Reading a minibinder interface on an ASCH domain-containing protein

A tryptophan set in a helix is the most distinctive residue of this site on the target, an ASCH domain-containing protein. The site also includes a helical stretch of acidic and hydrophobic residues and a loop bearing two phenylalanines.

Target sequence: MKALSIRQPWAWLIVNGYKDIENRSWPTRFRGEFLVHASKGMTRAEYDDVDLMLALDEQLQHIKLPAFEQLERGGIVGVAAITDCVTRSKSPWFFGSHGFVLIGAKPAPFVPLKGMLGFFDVPAGVAMP

Starting minibinder, 71 residues: RIELPDFDTVAEGRFYVVAAVERFGRRHPGQAYEEVKERVRAVMAGLPPEGEESLERLRELLAEIMREEAQ

Co-folded model of the target and the binder:
Amino acid sequence: MKALSIRQPWAWLIVNGYKDIENRSWPTRFRGEFLVHASKGMTRAEYDDVDLMLALDEQLQHIKLPAFEQLERGGIVGVAAITDCVTRSKSPWFFGSHGFVLIGAKPAPFVPLKGMLGFFDVPAGVAMP
Amino acid sequence: RIELPDFDTVAEGRFYVVAAVERFGRRHPGQAYEEVKERVRAVMAGLPPEGEESLERLRELLAEIMREEAQ
Repeated sequence: MKALSIRQPWAWLIVNGYKDIENRSWPTRFRGEFLVHASKGMTRAEYDDVDLMLALDEQLQHIKLPAFEQLERGGIVGVAAITDCVTRSKSPWFFGSHGFVLIGAKPAPFVPLKGMLGFFDVPAGVAMP
Repeated sequence: RIELPDFDTVAEGRFYVVAAVERFGRRHPGQAYEEVKERVRAVMAGLPPEGEESLERLRELLAEIMREEAQ
């Protein structure tokens, strides 16, 4: 099954159904289900920027991030599905040159795994929700 | 003198403004930071999600915050 590495807290926002766009500088023809892999790296500044973004937007201020220390990193955290790749969107989550449109997101138990660039294959039996 | 980042979407512009508010707060904590947050919240609360007017408003707001941070 394919996986995609996404930095926290963005990965948490995706698997919990808040964030419906994944931003990339490159397009994809991939469609269907993929495993959301939370990247290992996250700085306090990155966390604080997203936390403040939520607080300053009326549409997003109901979303409460887990504490910095509670966000799982370096492994599979859930599943989602890509239905489209767009270069325009009204979503408050679209701020790249390409947006992967997401549906069906749900969290899953954490499975430690090293990430790779782009979409990568996860061996059978490693992380099946 | 202040160079603004380029952005083409309202969502991207909003995120640049948030980053500028966070930097302002590191340099000017307390009441000044709270006042900037309230001002930004007010501007964002009525901002249409698309359009050149929204983009221009965000560029103006970003420049304003960056100037105040430098002082």

Nothing here is measured: the structures and all effects on binding are a model's predictions. Each step makes one substitution in the incumbent, the best binder so far.

Q: How does histidine in place of Glu50 alter the way the binder recognises the target?

A: Predicted recognition worsens. Glu50, in a binder loop, rests against the target's Lys90, whereas the histidine variant cannot be placed reliably. An acid may suit that positive neighbour better.

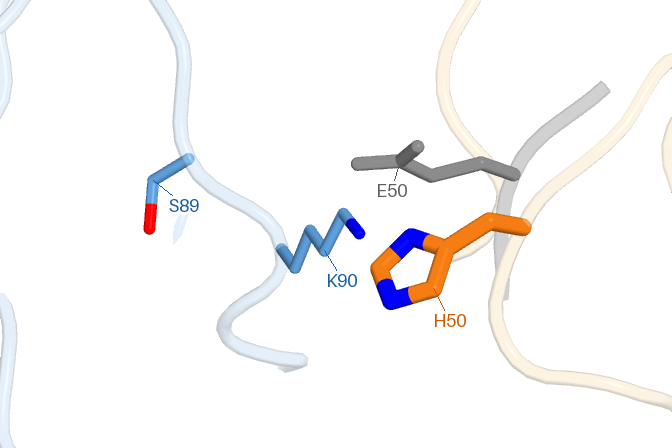
Histidine (orange) in place of Glu50 (gray), with target Ser89 and Lys90 (blue). Dashes in these pictures mark polar contacts in a single prediction; the text counts only contacts that most of the models share.

Q: In which direction does arginine in place of Glu22 push binding?

A: Upward, by prediction. On the binder's first helix, Glu22 touches target Leu52 but sits near the like charges of Asp48 and Asp49. Arginine contacts both acids and forms a salt bridge with Asp49, probably turning repulsion into attraction. This variant becomes the incumbent.

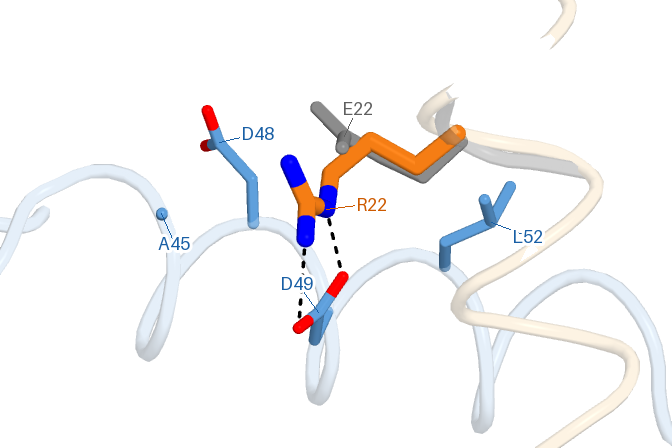
Arginine in place of Glu22, with target Asp48, Asp49 and Leu52.

Q: Is binding gained or reduced with valine in place of Lys37?

A: Predicted binding is greatly reduced. Lys37, on the binder's second helix, lies against target Leu56, which valine hardly reaches. The length of the lysine seems to matter.

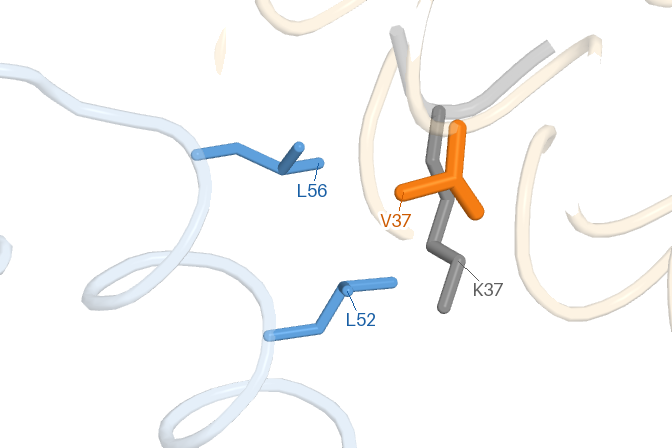
Valine in place of Lys37, with target Leu52 and Leu56.

Q: How does tyrosine in place of Glu50 alter recognition?

A: Modelled recognition worsens. In the current incumbent, Glu50 makes a salt bridge with target Lys90. Tyrosine keeps the contact without the charge pairing, which again suggests a preference for an acid.

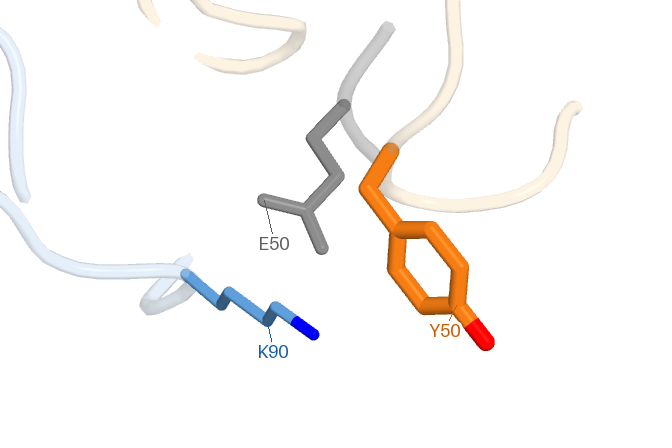
Tyrosine in place of Glu50, with target Lys90.

Q: Which way does aspartate in place of Arg41 push binding?

A: Sharply downward, the model predicts. From the second helix, Arg41 donates a hydrogen bond to the backbone of target Ala55. The aspartate variant has no dependable placement, perhaps because a short acid cannot supply that bond.

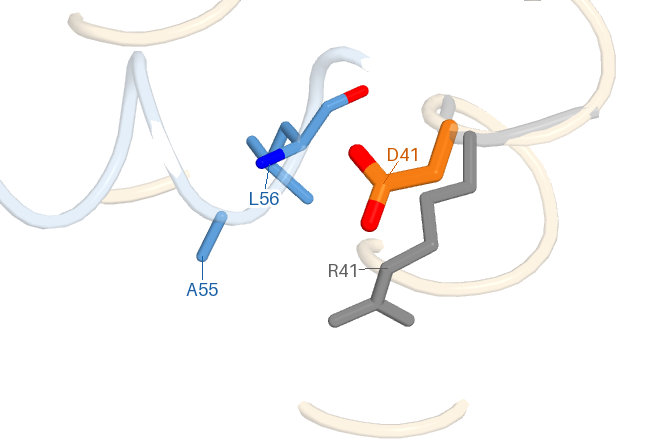
Aspartate in place of Arg41, overlaid on the incumbent's pose, with target Ala55 and Leu56.

Q: Is binding gained or reduced with methionine in place of Arg22?

A: Computed binding is much reduced. Arg22 meets target Asp48 and Asp49, while methionine leaves the binder's position uncertain. Losing the salt bridge probably contributes, although the starting design docks without it.

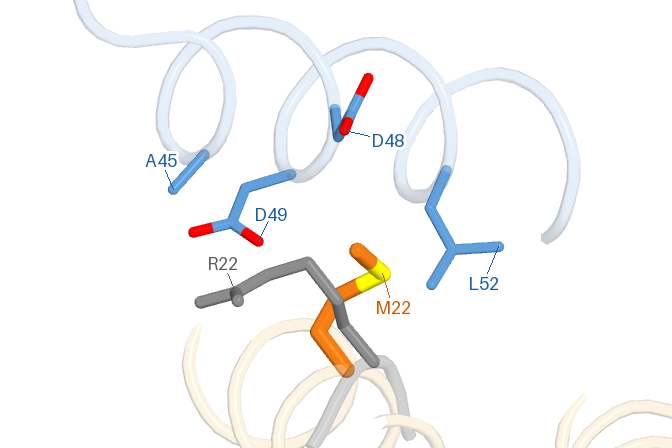
Methionine in place of Arg22, with target Asp48, Asp49 and Leu52.

Q: What does aspartate in place of Glu12 do to recognition?

A: Predicted recognition worsens severely. Glu12, on the first helix, only grazes target Phe95, yet shortening it leaves the model unsure of the complex. So light a contact does not explain the loss.

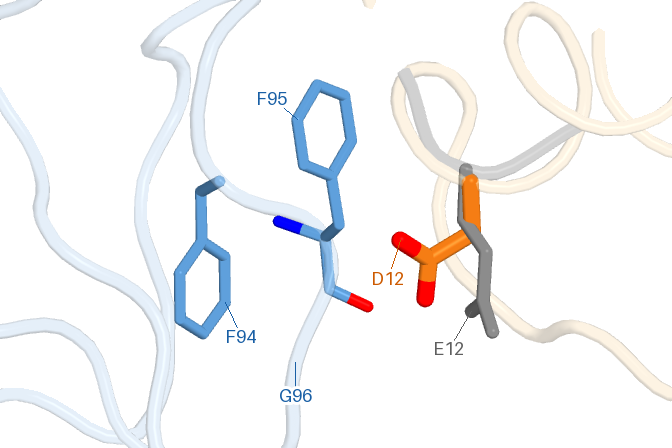
Aspartate in place of Glu12, overlaid on the incumbent's pose, with target Phe94, Phe95 and Gly96.

Q: In which direction does glutamate in place of Ala11 move binding?

A: Far downward, by prediction. Ala11, on the first helix, nestles against target Pro92 and Phe95, and no convincing arrangement emerges with glutamate. A larger, charged group probably fits poorly against these nonpolar rings.

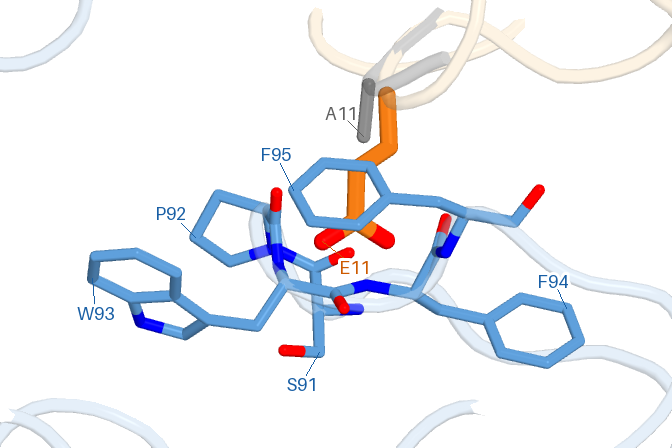
Glutamate in place of Ala11, overlaid on the incumbent's pose, with target Ser91 through Phe95.

Q: Is binding gained or reduced with asparagine in place of Val18?

A: Expected binding is greatly reduced. Val18, on the first helix, contacts target Asp49, Leu52 and Met53. The asparagine variant cannot be docked with confidence, plausibly because its polar amide is costly to bury on a largely hydrophobic patch.

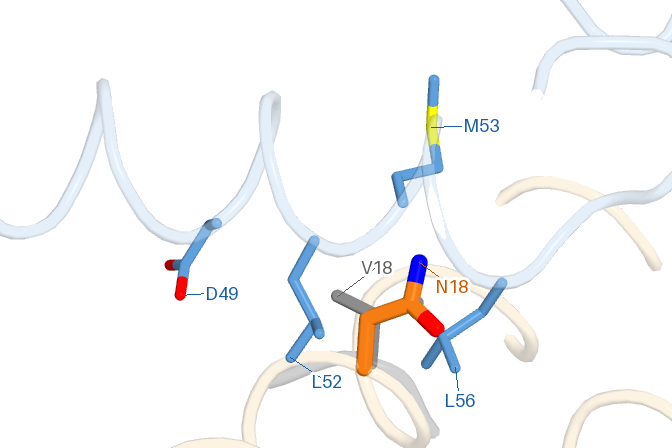
Asparagine in place of Val18, with target Asp49, Leu52, Met53 and Leu56.

Q: How does phenylalanine in place of Val18 alter recognition?

A: Modelled recognition becomes far worse. Valine's contacts again give way to an uncertain complex. Since phenylalanine is hydrophobic but bulky, the position appears to need compactness as well as nonpolar character.

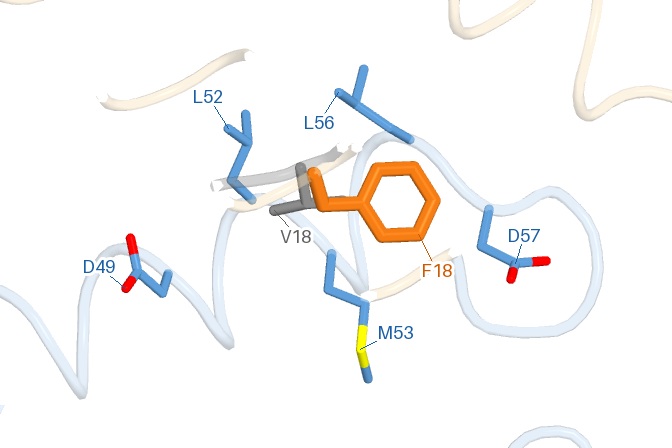
Phenylalanine in place of Val18, with target Leu52, Met53 and Leu56.

Q: Which way does glutamate in place of Arg27 push binding?

A: Downward, in the model. Neither residue keeps a lasting contact with the target from this first-helix position. Binder Arg22 even gains contacts with target Asp48 and Leu52, so the interface leaves the decline unexplained.

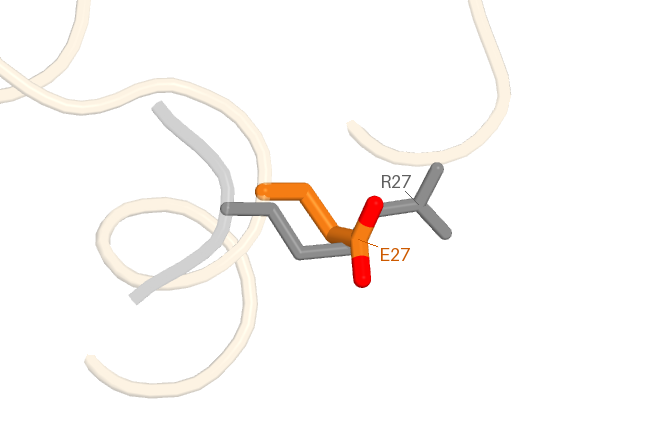
Glutamate in place of Arg27, with no target residue near enough to draw.

Q: Is binding gained or reduced with histidine in place of Ala45?

A: Predicted binding is reduced. Ala45, on the second helix, just brushes target Glu58, while histidine leans on it and forms a hydrogen bond. However, binder Val18 loses touch with target Asp49, so the new bond may come at the expense of fit elsewhere.

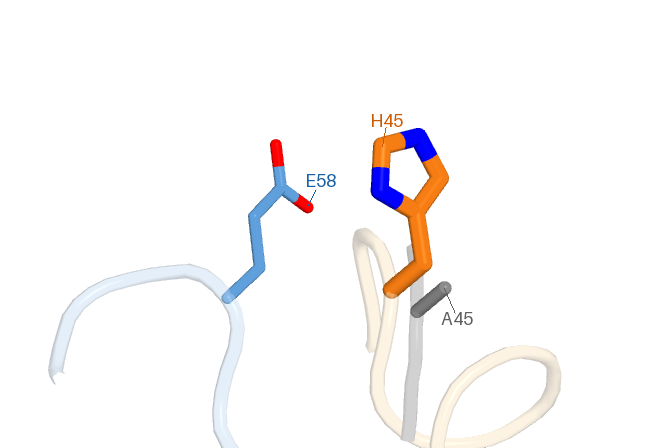
Histidine in place of Ala45, with target Glu58.

Q: How does phenylalanine in place of Met44 alter recognition?

A: Predicted recognition improves greatly. Met44, on the second helix, scarcely meets target Leu56, whereas phenylalanine settles against it. The broad, rigid ring probably covers the leucine better. This variant, which retains Arg22, becomes the incumbent.

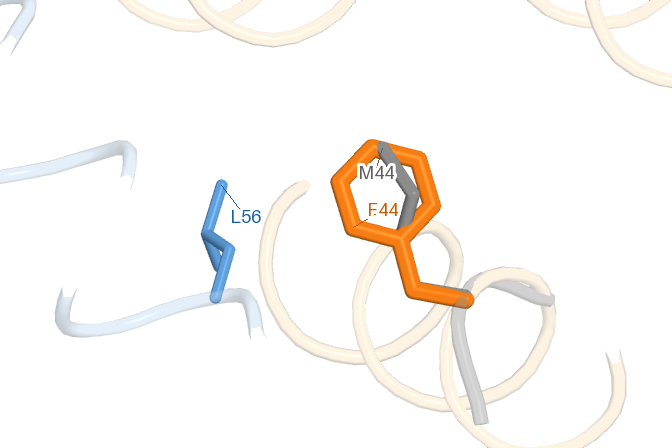
Phenylalanine in place of Met44, with target Leu56.

Q: In which direction does valine in place of Phe44 push binding?

A: Steeply downward, by prediction. Valine only skims target Leu56 and Asp57, and binder Arg22 loses contact with target Asp48. Like methionine, valine is hydrophobic but seems unable to match the ring's coverage of Leu56.

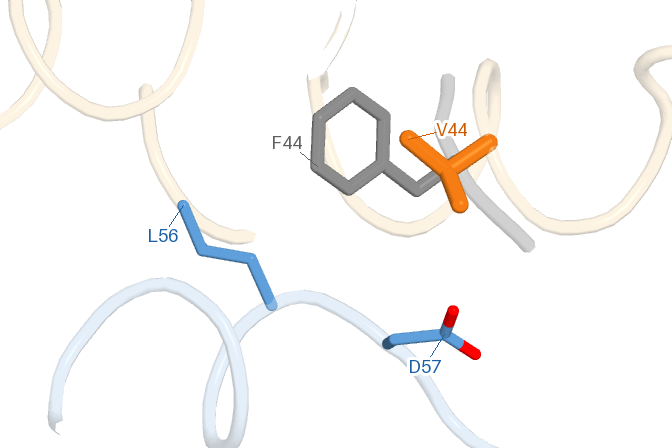
Valine in place of Phe44, with target Leu56 and Asp57.

Q: Is binding gained or reduced with arginine in place of Ala19?

A: Gained, the model predicts. Ala19, on the first helix, hardly reaches target Asp49, while arginine forms a salt bridge with it. Elsewhere, binder Arg22 gains a bridge to target Asp48 and binder Thr9 a hydrogen bond to the backbone of target Phe95, although binder Glu50 loses its bridge to target Lys90. Extra positive charge likely suits the acidic patch, and this variant becomes the incumbent.

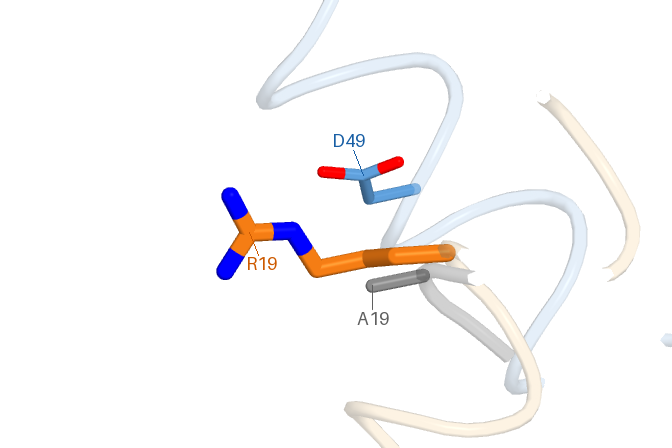
Arginine in place of Ala19, with target Asp49.

Q: How does glutamine in place of Thr9 alter recognition?

A: Predicted recognition is essentially unchanged. Thr9, in a binder loop, touches target Phe94 and Phe95 and hydrogen-bonds to their backbone. Glutamine keeps only the contact with Phe94, suggesting that those bonds are dispensable. The incumbent retains threonine.

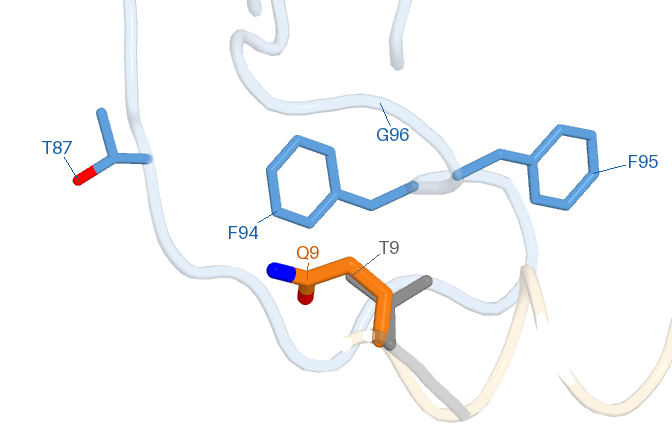
Glutamine in place of Thr9, with target Thr87, Phe94, Phe95 and Gly96.

The best design overall has arginine in place of Ala19, arginine in place of Glu22 and phenylalanine in place of Met44. Its predicted binding is far better than that of the starting design, and its interface is modelled with confidence.

Final sequence: RIELPDFDTVAEGRFYVVRAVRRFGRRHPGQAYEEVKERVRAVFAGLPPEGEESLERLRELLAEIMREEAQ

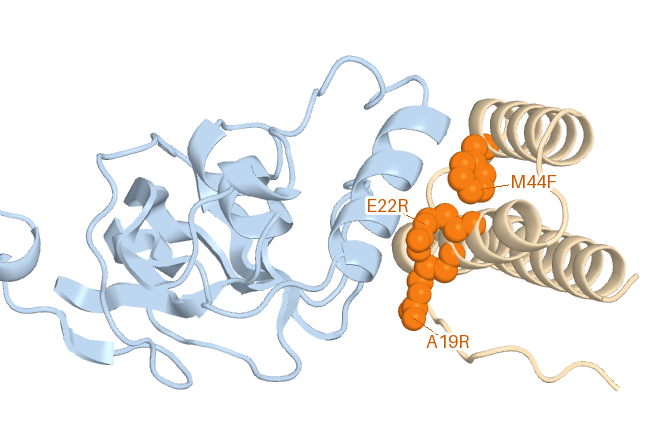
The final complex, with the target pale blue, the binder pale orange and the substituted side chains as orange spheres.

The predictions favor a binder that serves both the acidic and the hydrophobic parts of the target's helical stretch. Arginines at binder positions 19 and 22 pair with the patch formed by target Asp48 and Asp49. Target Leu56 is best met by an aromatic ring at binder position 44, alongside the long side chains of Lys37 and Arg41. Small nonpolar residues suit binder position 11, against target Pro92 and Phe95, and position 18, against target Leu52 and Met53.

Binder Phe15 spans target residues including Trp10, Met53 and Phe95, and binder Arg14 pairs with target Asp57, but no step tests either. The predictions also favor keeping the binder's Glu50 and Ala45 and, for unclear reasons, Glu12 and Arg27. They disfavor an acid or methionine at binder position 22, a large charged group at 11, polarity or bulk at 18, and short side chains at 37, 41 and 44.